Side-chain swaps in a minibinder against an Arcobacteraceae nuclease domain protein

The target was the Phage-Barnase-EndoU-ColicinE5/D-RelE like nuclease 3 domain-containing protein from Arcobacteraceae.

Target sequence: MTLEEFIDFSLKSNTITEIFELRIKEEACKAIKKHTKLNICEYKFIIQEEYIRHVKNKHEEDLYYLSKIPEILNSFSSVEKSLTRNTQTGQTDVSLVFRKEFNDGIVRMVALRVIKTKILSLKTLFRQ

Starting binder sequence: MSEEIEKAIAAVKAEIARLQAKVERIKAENGGKANPPNNPEIYSLAKQIHYLRILLPRLEKLQQ

Folding the sequences together gives this model.
Amino acid sequence: MTLEEFIDFSLKSNTITEIFELRIKEEACKAIKKHTKLNICEYKFIIQEEYIRHVKNKHEEDLYYLSKIPEILNSFSSVEKSLTRNTQTGQTDVSLVFRKEFNDGIVRMVALRVIKTKILSLKTLFRQ
Amino acid sequence: MSEEIEKAIAAVKAEIARLQAKVERIKAENGGKANPPNNPEIYSLAKQIHYLRILLPRLEKLQQ
Repeated sequence: MTLEEFIDFSLKSNTITEIFELRIKEEACKAIKKHTKLNICEYKFIIQEEYIRHVKNKHEEDLYYLSKIPEILNSFSSVEKSLTRNTQTGQTDVSLVFRKEFNDGIVRMVALRVIKTKILSLKTLFRQ
Repeated sequence: MSEEIEKAIAAVKAEIARLQAKVERIKAENGGKANPPNNPEIYSLAKQIHYLRILLPRLEKLQQ
């Protein structure tokens, strides 16, 4: 199943738990380490079906850019670390904020780093 | 043929339903907080469900 097929399916269904995995290219993980000091080179990037519906619900006009996630992840214009307190666990969540410049604007993508499963997990995506 | 493919489709759908029920049970055991990022068992189940979902359209195409 391609990313585009996964997106289409996720928008039509709300009852099945599945994830789509993307590989993080070596060049991208080195750049992330350089700019944020986070070593995520052994990590995978995942997209949960529910976060695709989240983007639709909050940023429907930006659905087009969901298909661009591999480009945003692996050839971003900038990346930075973001820290937020998780009030459920009392722990600090570490997220990566990617920005990719396209002809019609800058797209921001936020992914949560999860050490336990060695993943970056999509949280949201929208055009600024 | 067609009967064998039909049985395979039904079996795949049944397995997806079984795996999803297992995900829901694990979530209930963890207060609704378990998800693929924070629970390796749910992560593994979500990947299996995705793999089975890839098979369905291919099997359905062979039914013709």

All structures and outcomes described here were predicted by computation, and none was measured.

The first candidate, K33→A/K47→E/I54→A in the binder, ranked far lower than the starting design and had no reliable pose. Binder K47 had formed a salt bridge with target E21, and binder I54 had rested against target M1. Glutamate at 47 would face a like charge, and alanine would offer M1 less surface. Either could have contributed, whereas binder K33 had hardly reached the target.

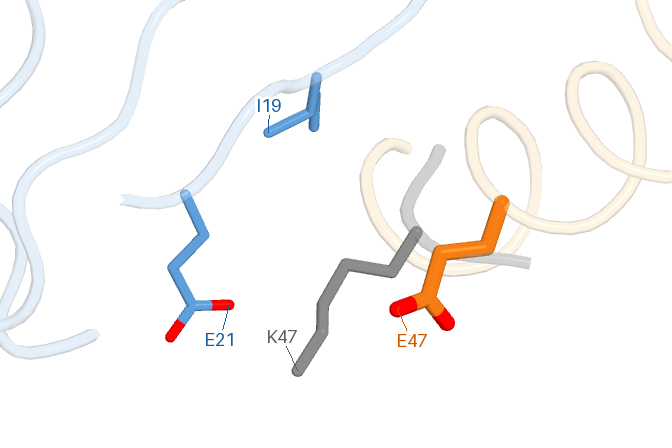
Binder swap K47→E is shown near target I19 and E21, with the old side chain gray, the new one orange and target residues blue. Only one of the repeated predictions is pictured each time, with dashes for its possible hydrogen bonds; the text goes by what most predictions agree on, which may be fewer bonds.

The swaps I16→L/K33→E/I49→L were predicted to be very damaging, and no binding pose could be assigned with confidence. Binder I49, in the second helix, had lain against target T17, while the other two positions were peripheral. Leucine branches differently from isoleucine and may have fitted less well, but the contacts did not explain so large a loss.

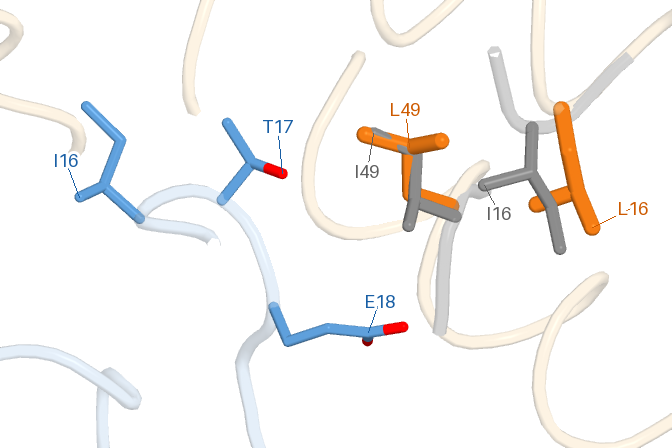
Binder swaps I49→L and I16→L are shown with target I16, T17 and E18.

With H50→F/I54→Q, predicted affinity increased, and this candidate became the incumbent. In the second helix, H50 had touched target M1 and F6 and hydrogen-bonded to target E18. The phenylalanine instead lay against target I19, F20 and E21, a plausible seat for a nonpolar ring. Glutamine at 54 replaced packing on target M1 with a hydrogen bond to its backbone, and binder Q20 switched its hydrogen bonding from target T17 to E18. The gain could not be divided between the swaps.

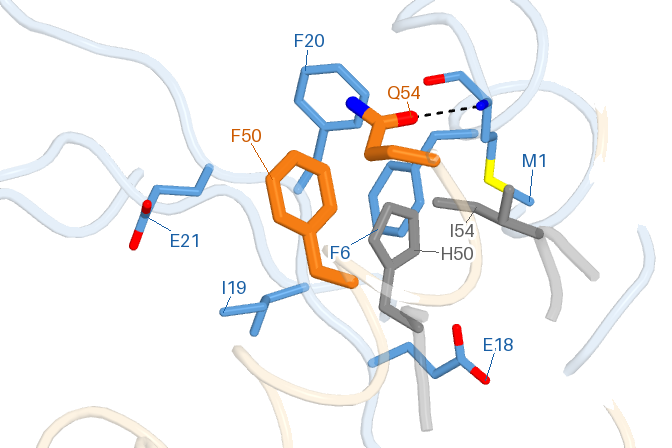
Binder swaps H50→F and I54→Q are shown with target M1, F6 and E18 through E21.

The pair I42→M/P57→Y ranked far below the incumbent. Methionine at 42 only grazed target T17, as isoleucine had. Tyrosine at 57, late in the second helix, gained packing and a hydrogen bond with target E5, while binder P36 lost contact with target T17. These modest changes left the drop unexplained.

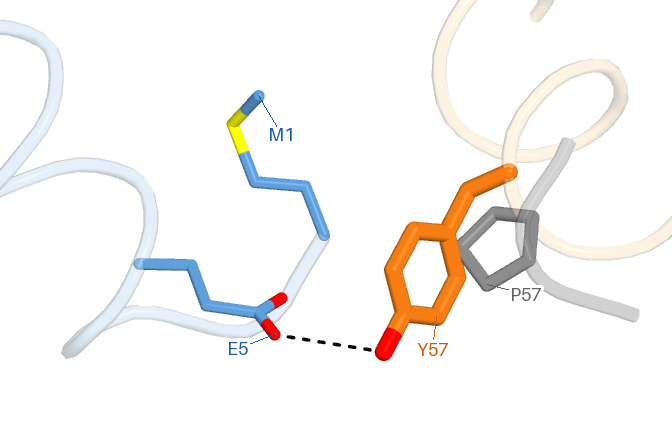
Binder swap P57→Y is shown beside target M1 and E5.

The combination E24→L/N38→D/A46→K was predicted to be tolerated, with no real gain, so the incumbent stayed. Leucine at 24, in the first helix, settled against target I16 and T17, which glutamate had only brushed. Lysine at 46 kept alanine's contact with target I19 and added hydrogen bonds to the target's Q48 and I16 backbone and a salt bridge to its E50. Binder D38 remained marginal. Binder P36 lost its packing on target T17 and I19, perhaps offsetting the additions.

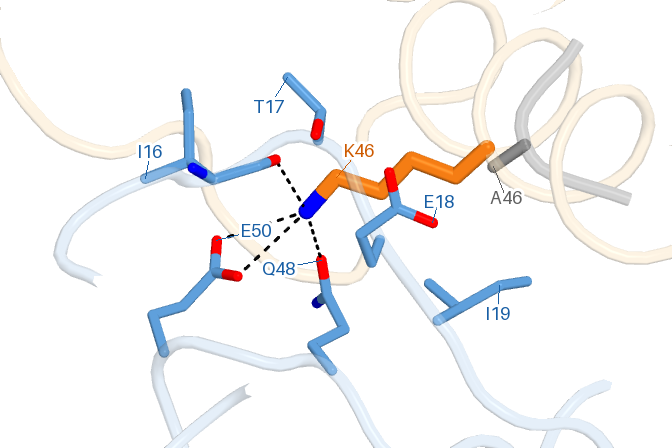
Binder swap A46→K is shown among target I16 through I19, Q48 and E50.

The candidate Q20→L/V23→N/P40→Q was predicted to destabilize the complex severely, leaving its pose uncertain. In the first helix, Q20 had hydrogen-bonded to target E18 and V23 had packed against target T17. Leucine could not supply that bond, and asparagine made a nonpolar contact polar. Binder P40 had rested on target K116 and T117, so all three swaps altered existing contacts.

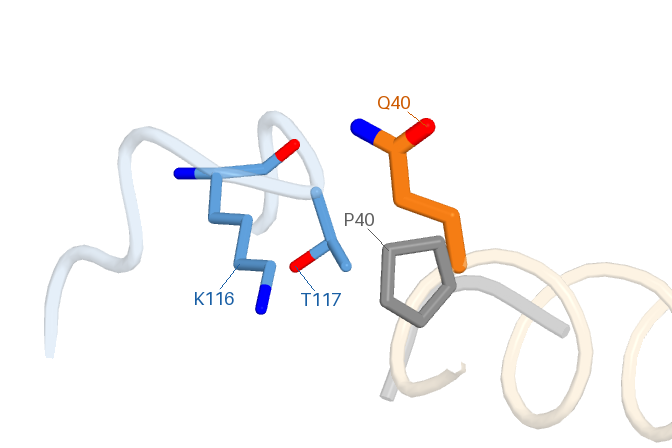
Binder swap P40→Q, laid onto the incumbent's pose, is shown with target K116 and T117.

Predicted affinity decreased with P37→L/A46→K. Leucine kept the loop proline's contacts, including a backbone hydrogen bond to target T117, and added target I46. Binder K46 again reached target Q48 and E50. However, binder Q20 lost its bond to target E18, and binder V23 and P36 came away from target T17, suggesting that the larger side chains gained contacts at their neighbors' expense.

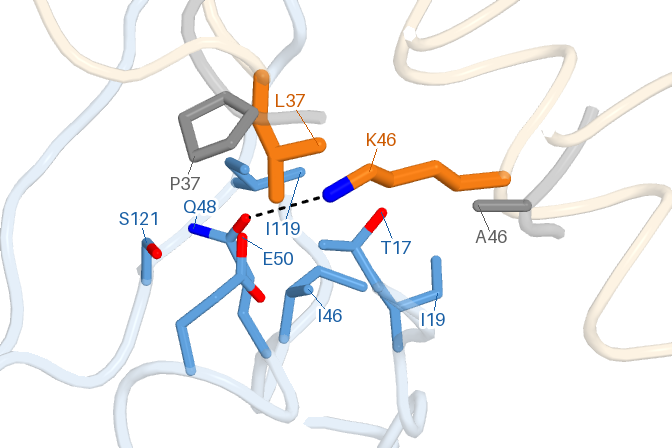
Binder swaps P37→L and A46→K are shown with target T17, I19, I46, Q48, E50 and I119.

The swaps K27→R/Y43→F/I49→V ranked much lower and yielded no trustworthy pose. Binder Y43 had nestled among target I19, I46, T117 and I119 while hydrogen-bonding to target E21. Phenylalanine lacks the hydroxyl for that bond, a plausible cause of the decline. Binder K27 had also hydrogen-bonded to target T17, however, and binder I49 had grazed target E18, so the hydroxyl was not tested alone.

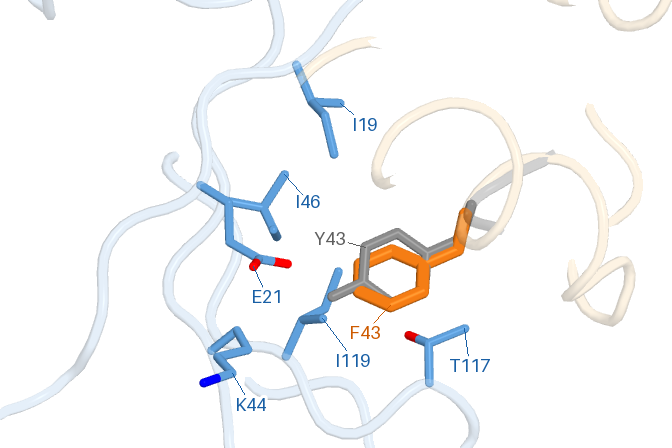
Binder swap Y43→F, laid onto the incumbent's pose, is shown with target I19, E21, I46, T117 and I119.

The pair N38→D/P57→Y was predicted to be very harmful. The loop aspartate hardly touched the target, and the tyrosine again hydrogen-bonded to target E5. Binder F50 lost contact with target E21, and binder Q20 traded target E18 for T17. Since N38→D had appeared in a tolerated candidate and both candidates with P57→Y fell sharply, the tyrosine was the likelier culprit.

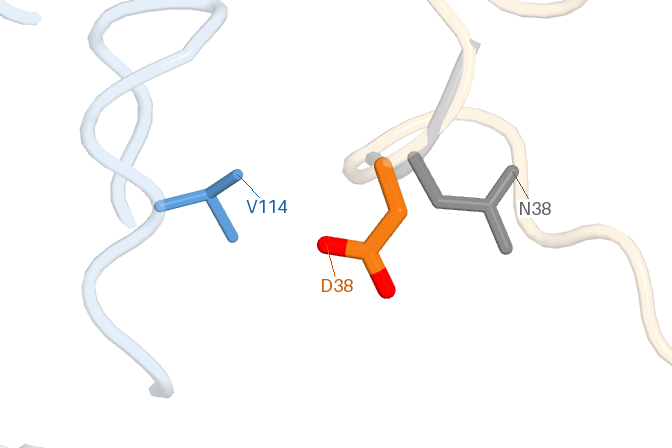
Binder swap N38→D is shown near target V114.

With N35→R/Y51→H/Q54→W, the binder ranked far lower and could not be placed reliably. Its Y51 had hydrogen-bonded to target E21 and its Q54 to the backbone of target M1. The shorter histidine and bulky tryptophan may have been unable to preserve those bonds. Loop residue N35 had made only glancing contact with target Q48 and E50.

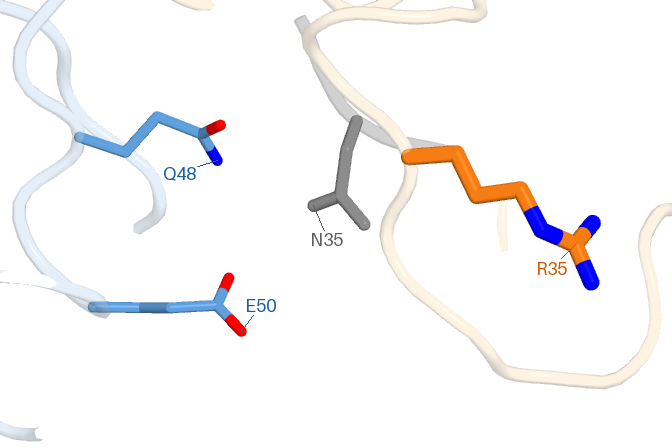
Binder swap N35→R is shown near target Q48 and E50.

The candidate P36→G/A46→V was predicted to destabilize the complex greatly, and no dependable pose emerged. Both original residues had packed against target I19. Glycine would remove the proline ring and loosen the loop, while the branched valine is less suited to a helix than alanine.

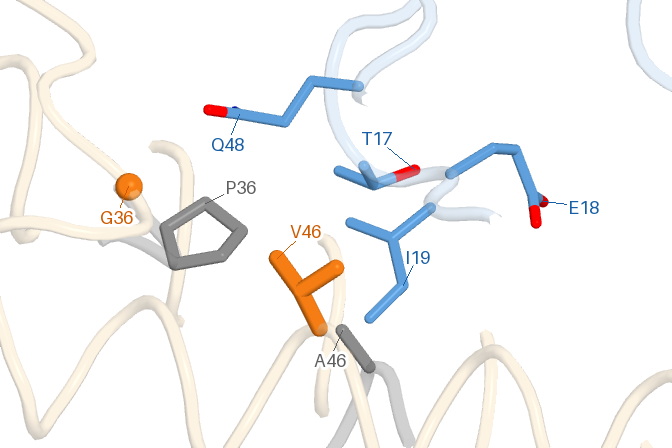
Binder swaps P36→G and A46→V are shown with target T17, E18, I19 and Q48.

The swaps V23→L/I42→V were predicted to be harmless, but did not displace the incumbent. Leucine at 23 touched target T17 more lightly than valine had, position 42 lost its faint contact there, and binder I49 gained packing on target E18. These positions apparently allowed some variation among nonpolar side chains.

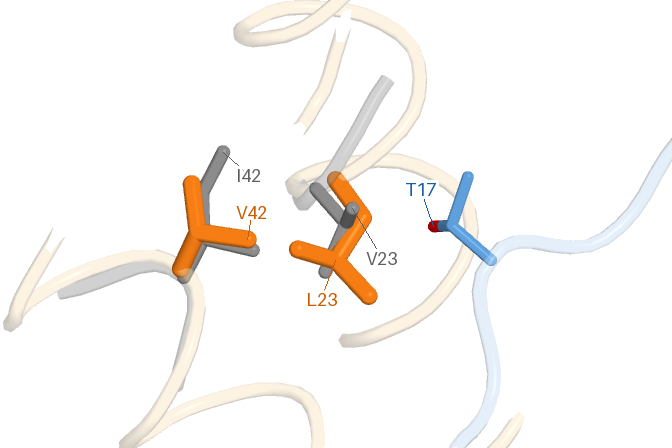
Binder swaps V23→L and I42→V are shown beside target T17.

Predicted affinity decreased sharply with E24→Q/A46→G, and the pose was again unresolved. Binder E24 had only skimmed target T15 through T17, whereas binder A46 had packed on target I19. Glycine would remove that methyl contact and could weaken the second helix, making it the more plausible cause.

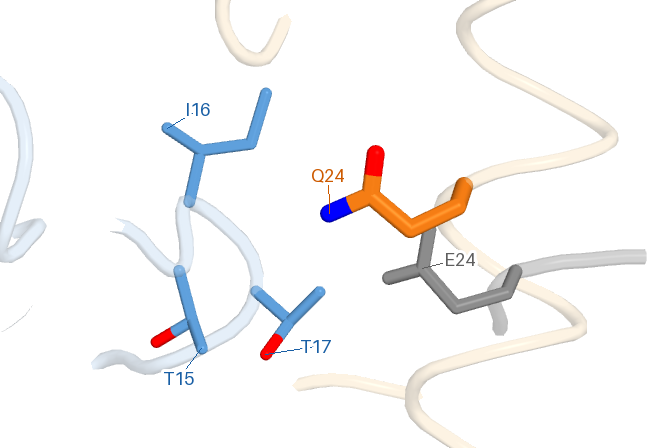
Binder swap E24→Q is shown near target T15, I16 and T17.

The pair A46→D/F50→L ranked far beneath the incumbent, without a credible pose. Aspartate would put a charge against the nonpolar target I19, and leucine would replace the broad ring that had covered target I19 through E21. Either change could have disturbed this patch.

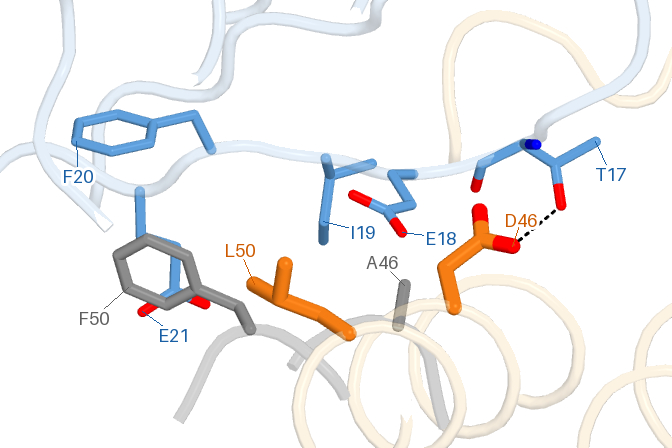
Binder swaps F50→L and A46→D are shown with target T17 through E21.

The combination E24→L/N35→D/K47→H was predicted to be highly advantageous and became the new incumbent. Leucine again packed against target I16 and T17. Histidine at 47 hydrogen-bonded to target E21, which the lysine had by then only grazed, and binder D35 remained peripheral. Some packing was lost, including binder Y43 against target I46. Because E24→L had also appeared in a candidate with no net gain, the improvement could not be credited to it alone.

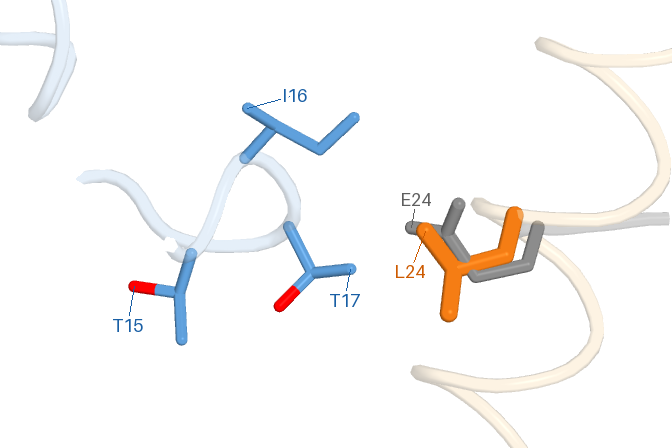
Binder swap E24→L is shown with target T15, I16 and T17.

Against this incumbent, V23→A/N38→R/Y51→F ranked far lower. Alanine at 23 still touched target T17, and arginine at 38 gained a salt bridge to target D93. Phenylalanine at 51, however, lost the hydrogen bond to target E21 and made no stable contact. Both replacements of Y51 had now accompanied large losses, suggesting that its hydroxyl mattered.

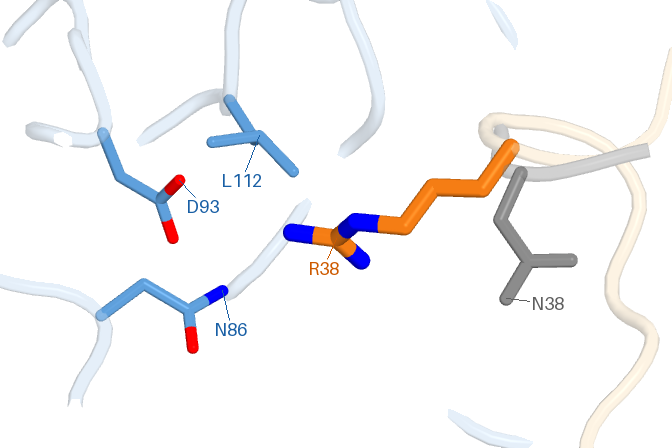
Binder swap N38→R is shown with target N86, D93 and L112.

The swaps Q20→R/P36→L/F50→H were predicted to be strongly damaging. Arginine formed a salt bridge with target E18, and leucine kept the proline's contacts with target I19 and Q48. Histidine at 50 lacked the phenylalanine's contact with target I19. Binder P40 also left target K116 and T117, and binder Y43 lost its bond to target E21, losses that seemingly outweighed the new charge pair.

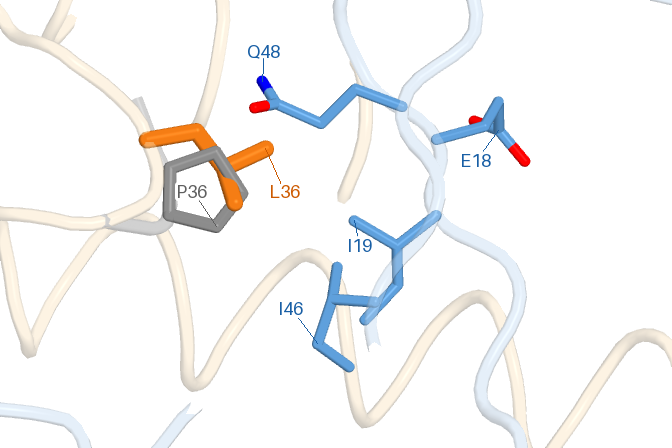
Binder swap P36→L is shown with target E18, I19, I46 and Q48.

The candidate P37→D/P40→Q ranked about level with the incumbent and was not kept. Aspartate hydrogen-bonded to target Q48 and S121 and formed a salt bridge with target K123, while the backbone bond to target T117 passed from binder position 37 to P36. Glutamine at 40 kept contact with target T117 but not K116. This result suggested that P40→Q alone had not caused the earlier loss of pose.

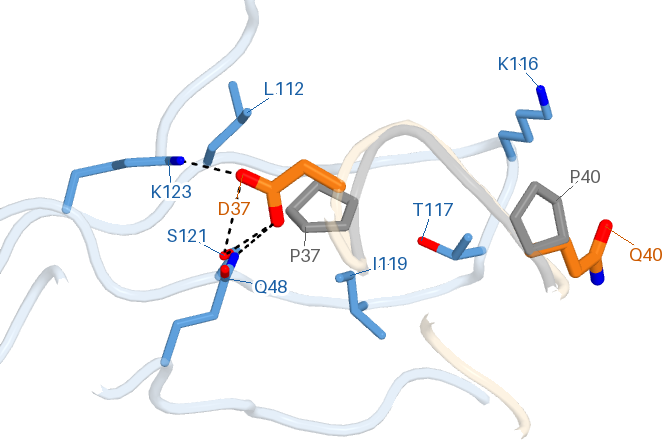
Binder swaps P37→D and P40→Q are shown with target Q48, K116, T117, I119, S121 and K123.

The best design therefore carried E24→L/N35→D/K47→H/H50→F/I54→Q. It ranked far higher than the start, and its interface was predicted with confidence.

Final binder sequence: MSEEIEKAIAAVKAEIARLQAKVLRIKAENGGKADPPNNPEIYSLAHQIFYLRQLLPRLEKLQQ

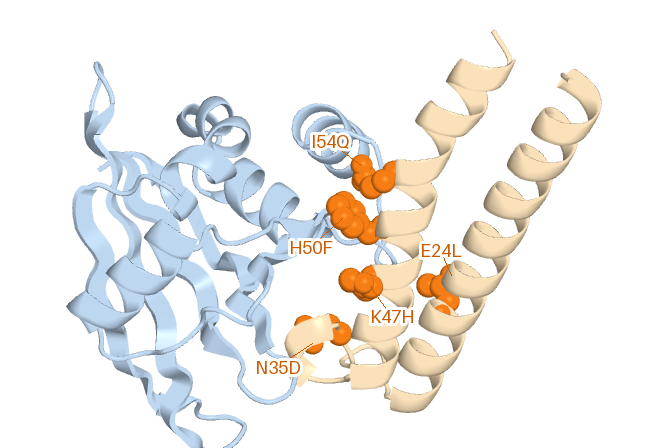
The final complex is shown with the target pale blue, the binder pale orange and side chains that differ from the start as orange spheres.

The predictions favored a binder that covered target I16 through E21 with nonpolar packing and well-placed hydrogen bonds, although no swap was tested alone. Target I19 was met by binder P36, Y43, A46 and F50, and target T17 by the nonpolar binder residues V23 and L24. Target E21 accepted hydrogen bonds from binder Y43, H47 and Y51, favoring polar aromatic side chains there. Binder Q20 and R53 supplied polar partners for target E18, Q54 bonded to the backbone of target M1, and the binder's loop backbone bonded to target T117.

The predictions disfavored removing the hydroxyls at binder positions 43 and 51, replacing F50 or P36, and introducing glutamate at 47, tyrosine at 57, or glycine, valine or aspartate at 46. Binder positions 23, 37, 40 and 42 allowed some substitution, but new salt bridges at the margins brought no predicted gain in the candidates that formed them.